Designing a minibinder against a Mesorhizobium amidohydrolase

The target, an amidohydrolase from Mesorhizobium, had this sequence: MSNFVLIENGVVVQSDRTGDQPGGFTAAPEEVCPGYLFDGQIFTAPDPSPPERPMVPKSVVQARIIEAGKMPDAYAALTQNAVYFARWFAPDRPEVYCDDPDAIQLVTALGLDPNAILAPA

The starting binder, 80 residues long, was: NSPEEARRRRIREIGEEANETITELVGRLLDARDSGEISESEFIREVERLMGYYAAIMKNLYADPEEALRILEELRRAFA

The site was a mostly helical surface of the target. Binder helix 1 ran past target Glu67, Gln62, Phe89 and Pro91, while helix 2 lay along target Met71, Tyr75, Ala82, Phe85 and Ala86. All structures and binding effects here came from calculation, not experiment. Each trial mutated the current lead, initially the starting binder.

In silico, the first trial, Gly15Ser in helix 1, lowered affinity relative to the starting binder. Serine, like glycine, only grazed target Ile66. Binder Tyr54 gained a hydrogen bond to target Gln62, but binder Asn19 stopped packing on that residue and Leu61 left target Met71. Even a small side chain may have disturbed the fit here.

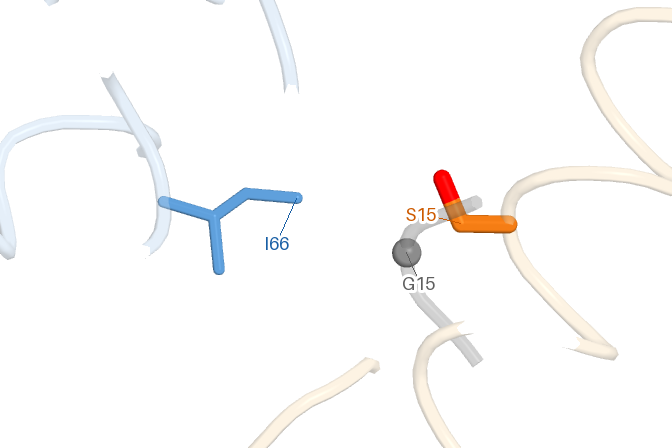
Gly15Ser beside target Ile66, with the old residue in gray, the new in orange and the target in blue. These views use one predicted model apiece and draw its polar contacts as dashes; the text follows the consensus of the predictions, so the two can differ.

Glu48Ala, in helix 2, was flagged for a predicted affinity loss. Glutamate had only brushed target Ala82, and alanine made no lasting contact. So marginal a change did not explain the result.

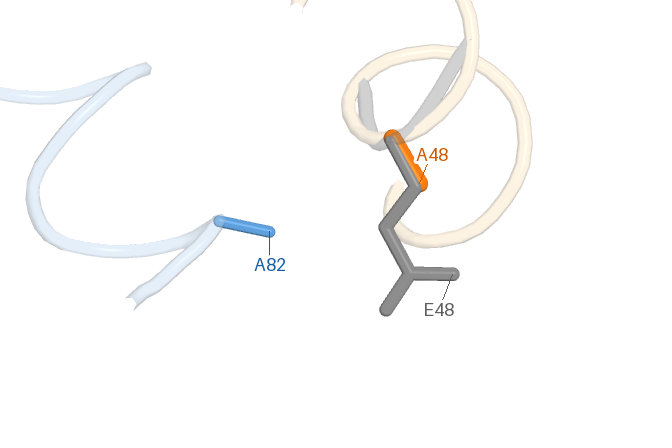
Glu48Ala near target Ala82.

Glu48Asp, Tyr54Phe and Ala55Leu were made together in helix 2, and predicted binding declined sharply. Asp48 remained peripheral, Phe54 kept the aromatic contacts with target Tyr75, Phe85 and Phe89, and Leu55 reached target Thr79 as well as Tyr75. Binder Leu61 lost target Met71. No single mutation could be blamed.

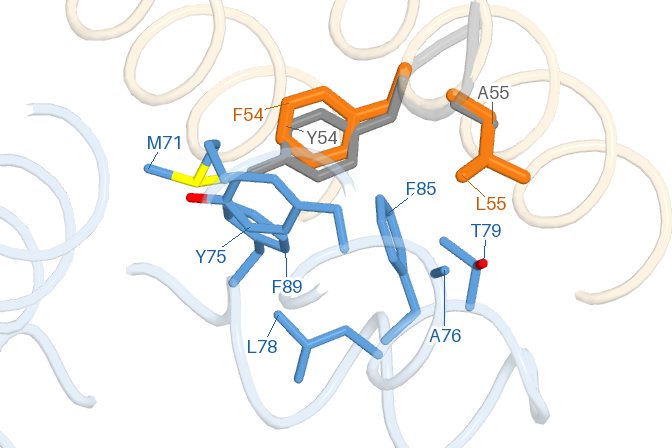
Tyr54Phe and Ala55Leu among target Tyr75, Thr79, Phe85 and Phe89.

The modelled affinity of the Glu16Ile and Val26Gln variant fell far below the current lead's. Ile16 packed on target Ala63. Gln26 hydrogen-bonded to the backbone of target Ala86 but gave up valine's contact with target Phe89, and binder Leu30, Phe43 and Ile44 all lost packing. A longer, polar side chain plausibly unsettled this hydrophobic cluster, though its effect was not isolated.

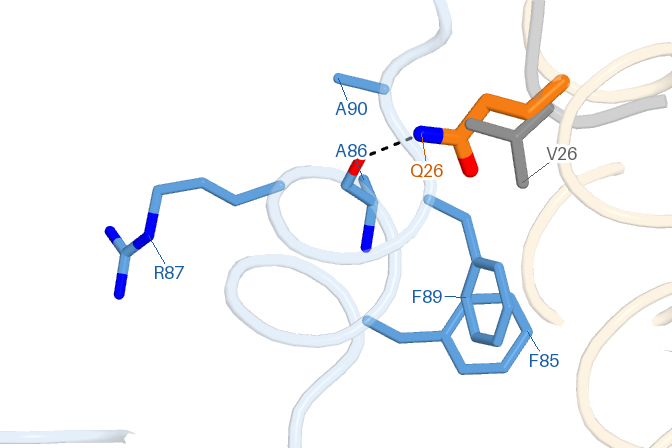
Val26Gln near target Ala86, Phe89 and Ala90.

Gly27Met, Ile44Leu and Tyr54Leu together drew a flag for a large predicted loss. The original residues had bordered target Pro91, rested on target Ala82 and met the target's aromatic rings, respectively. The variant could not be placed reliably on the target, so there were no new contacts to interpret.

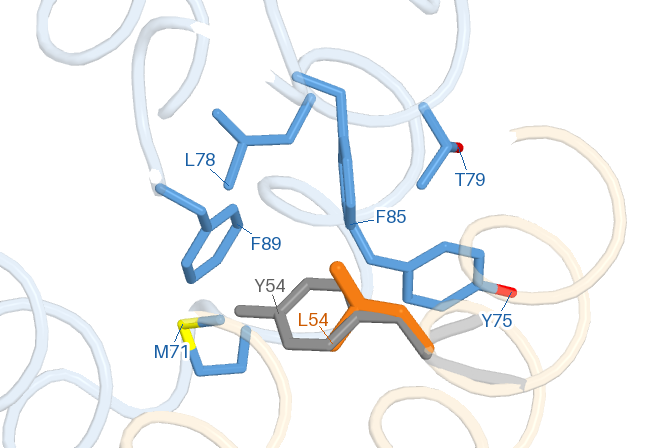
Tyr54Leu, overlaid on the earlier design's pose, near target Tyr75, Phe85 and Phe89.

Asn19His was made in helix 1, and predicted binding improved. Histidine kept asparagine's hydrogen bond to target Gln62 and its packing on Gln62 and Phe89, while also reaching target Lys58 and Ser59. Binder Tyr54 and the Gly15 backbone gained hydrogen bonds to target Gln62, and binder Leu61 shifted from target Met71 to Ile66. The imidazole ring probably suited this partly polar patch by offering more surface while still hydrogen-bonding. This variant became the current lead.

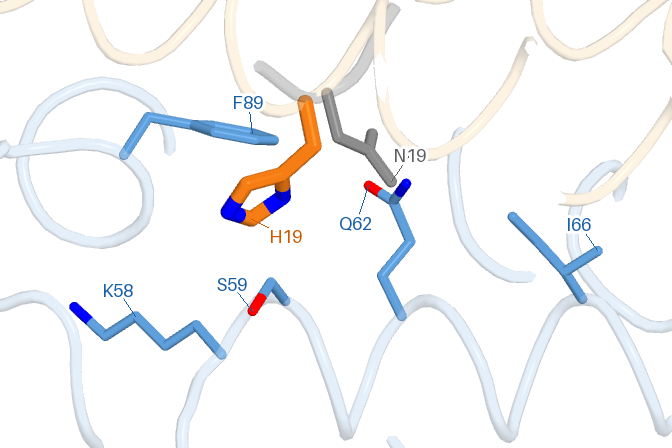
Asn19His among target Lys58, Ser59, Gln62 and Phe89.

In silico, Arg12Lys, Glu48Lys and Met51Gln together left affinity on par with the current lead, and were not kept. Lys12 lost arginine's salt bridge to target Glu67, and Lys48 stayed marginal. Gln51 retained most of methionine's packing and hydrogen-bonded to the backbone of target Asn81, while binder Tyr54 lost its bond to target Gln62. Gains and losses may have cancelled.

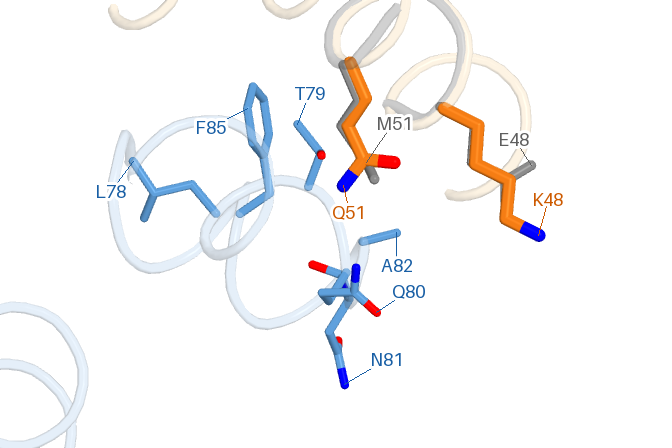
Met51Gln and Glu48Lys near target Thr79, Asn81, Ala82 and Phe85.

Arg12Tyr alone was flagged for a predicted drop in affinity. Tyrosine packed on target Ala63, Ile66 and Glu67, but replaced the salt bridge to Glu67 with a hydrogen bond. Since lysine had been tolerated without that bridge, albeit alongside other mutations, positive charge or flexibility may have mattered more than the bridge itself.

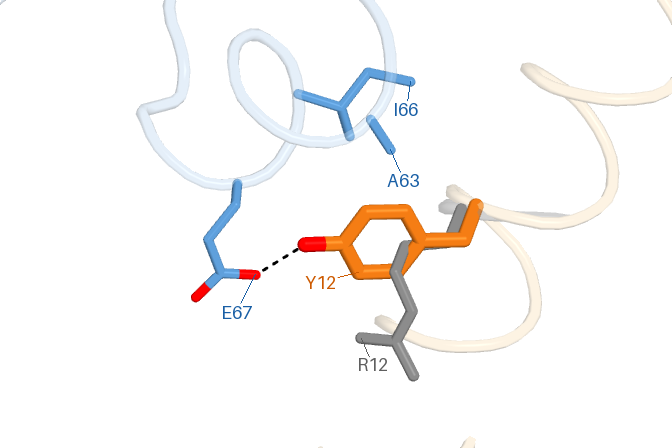
Arg12Tyr beside target Ala63, Ile66 and Glu67.

His19Thr was paired with Val26Ile, and computed binding declined steeply. Ile26 added target Phe85 to valine's contacts. The short Thr19 held only target Phe89, losing Lys58, Ser59 and Gln62, and the binder's Gly15 backbone also released target Gln62. Dismantling this network was a likely cause, although isoleucine could have contributed.

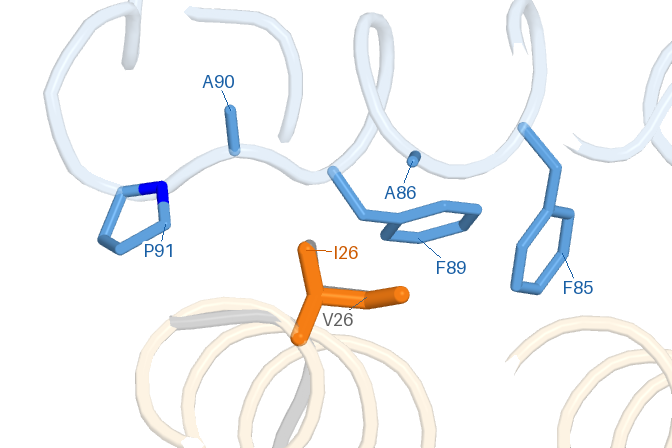
Val26Ile against target Phe85, Ala86 and Phe89.

Modelled affinity with Ile11Met stayed about level with the current lead, which was retained. Both side chains merely skimmed target Ile66, consistent with a tolerant position at the rim of the interface.

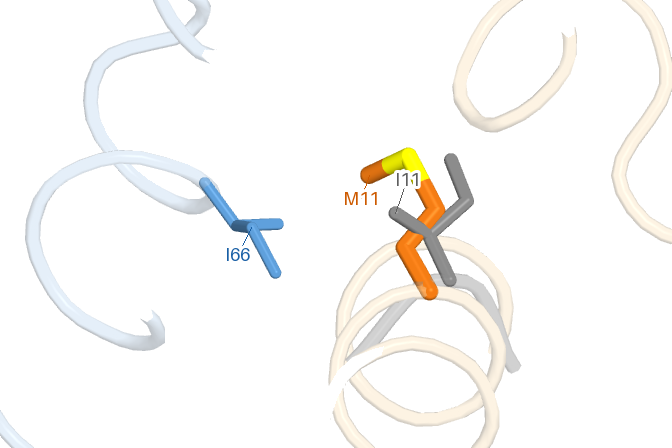
Ile11Met near target Ile66.

Gly27Phe was flagged for a large predicted loss of affinity. The ring packed on target Pro91, which glycine had hardly reached, but binder Leu30 came off target Ala90 and binder Phe43 off target Ala86. Bulk here probably wedged the surfaces apart, a reading compatible with the earlier variant containing Met27.

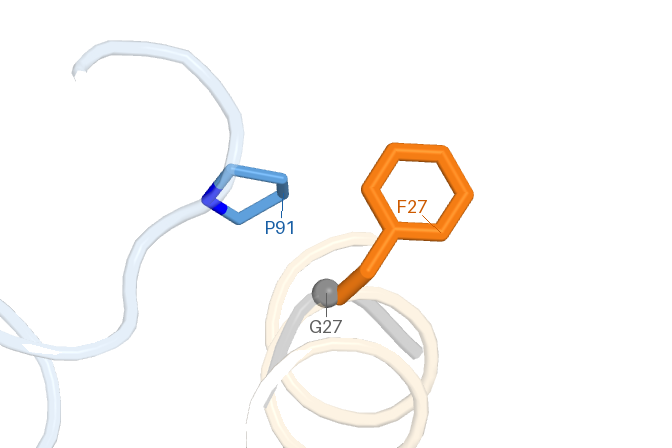
Gly27Phe against target Pro91.

Val26Ala and Tyr54Phe were combined, and predicted binding weakened greatly. Ala26 scarcely reached target Ala86 and Phe89, where valine had packed. Phe54 added target Leu78 and Thr79 but lacked the hydroxyl that had bonded to target Gln62, and binder Tyr62 lost its bond to the backbone of target Met71. Either mutation could have been responsible.

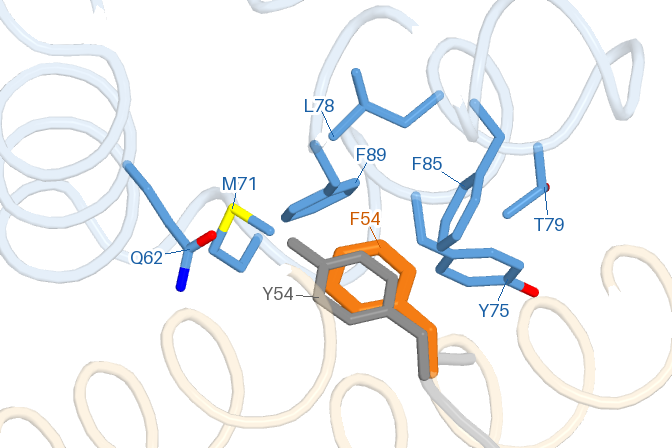
Tyr54Phe among target Gln62, Tyr75, Leu78, Thr79, Phe85 and Phe89.

In silico, the Arg8Val and Val47Phe variant fell far short of the current lead's affinity. Arg8 had only edged target Glu67, whereas Val47 had sat on target Ala82 and Ala86. No dependable binding arrangement emerged, so crowding of those alanines by the ring remained a conjecture.

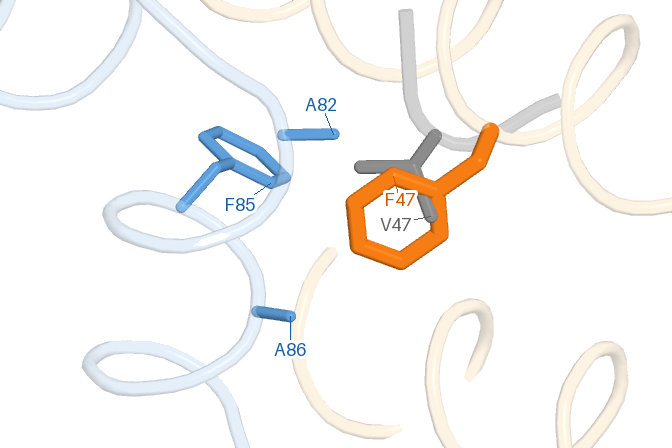
Val47Phe near target Ala82, Phe85 and Ala86.

Arg8Met, Glu16Ala and Thr23Val, all in helix 1, were flagged for a predicted affinity gain. Met8 packed on target Ile66 and Glu67, where arginine had made little contact, and Ala16 remained peripheral. Val23 kept threonine's contact with target Pro91 and added Phe89, while binder Leu61 regained target Met71. Better nonpolar packing at two separate patches probably helped, but the credit could not be divided. All three mutations entered the current lead.

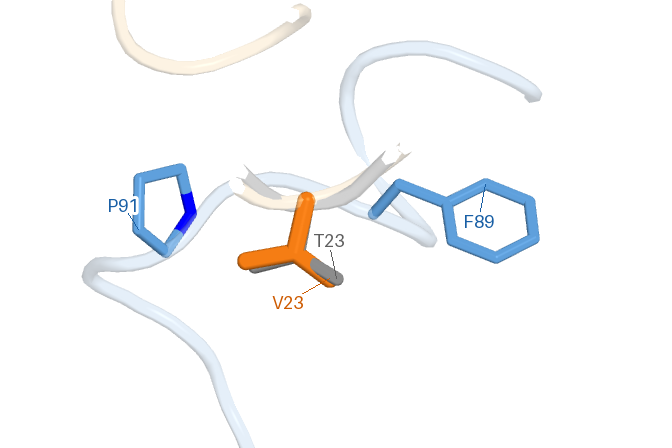
Thr23Val beside target Phe89 and Pro91.

Met51Ala and Asn60Pro were made in helix 2, and predicted binding improved. Ala51 kept target Thr79 and Phe85 but gave up methionine's contacts with Asn81 and Ala82. Position 60 had no persistent target contact before or after. Binder Tyr62 gained a hydrogen bond to the backbone of target Lys70, so the helix may have settled differently, but the contacts did not reveal which mutation helped. Both were carried forward.

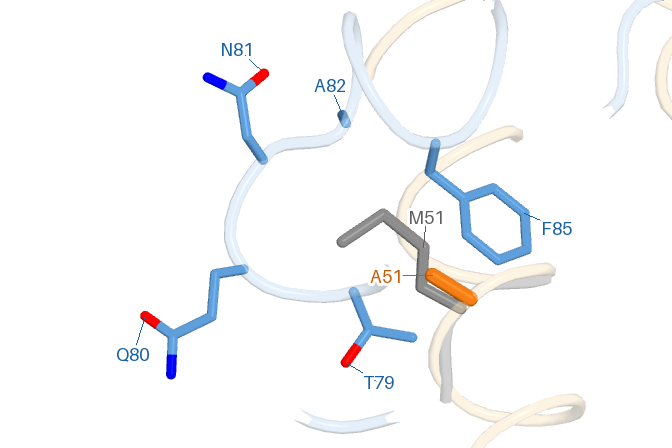
Met51Ala near target Thr79, Asn81, Ala82 and Phe85.

Modelled affinity with Leu30Met, Ala55Ser and Lys59Met declined relative to the current lead. Met30 still lay on target Ala90, and Ser55 and Met59 on target Tyr75. Binder Tyr62 lost its bond to the backbone of target Lys70, but otherwise the contacts offered little explanation.

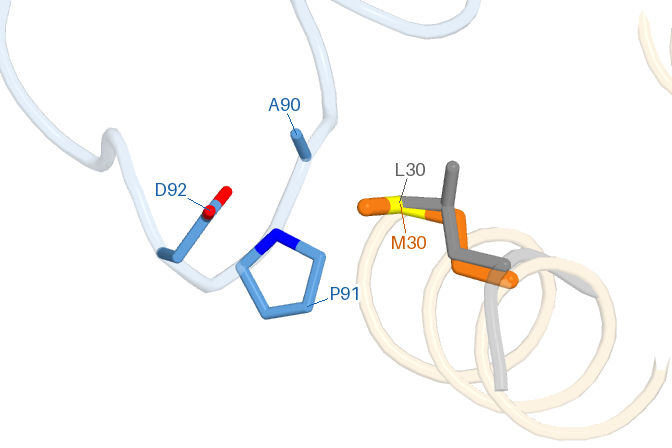
Leu30Met near target Ala90, Pro91 and Asp92.

The best design overall carried Arg8Met, Glu16Ala, Asn19His, Thr23Val, Met51Ala and Asn60Pro. It was predicted to bind far better than the starting binder, with a confidently modelled interface. Its sequence was: NSPEEARMRRIREIGAEAHETIVELVGRLLDARDSGEISESEFIREVERLAGYYAAIMKPLYADPEEALRILEELRRAFA

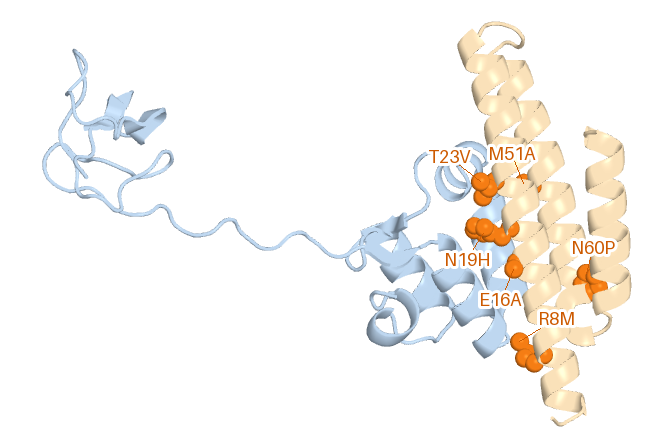
The final complex, with the target in pale blue, the binder in pale orange and side chains differing from the start as orange spheres.

The predictions favored a polar anchor within a closely fitted hydrophobic surface. At target Gln62, that meant binder His19, which both packed and hydrogen-bonded, supported by the Tyr54 hydroxyl and the backbone of Gly15. Binder Tyr54 also met target Tyr75, Phe85 and Phe89, and binder Tyr62 bonded to the target backbone at Ile66, Lys70 and Met71. Aliphatic side chains at binder positions 22, 23, 26, 30, 44 and 47, together with Phe43, covered the target from Ala82 to Pro91. Near target Glu67, the preferred design paired Met8 with the positively charged Arg12, and at position 51 alanine sufficed.

The predictions argued against serine at binder position 15, bulk at 27, tyrosine at 12 and alanine at 48. Every variant that replaced Val26, Val47 or Tyr54 also fared much worse, though always with other mutations present. Extra contacts at a mutated residue were no guarantee of better predicted binding, particularly when its neighbors lost theirs.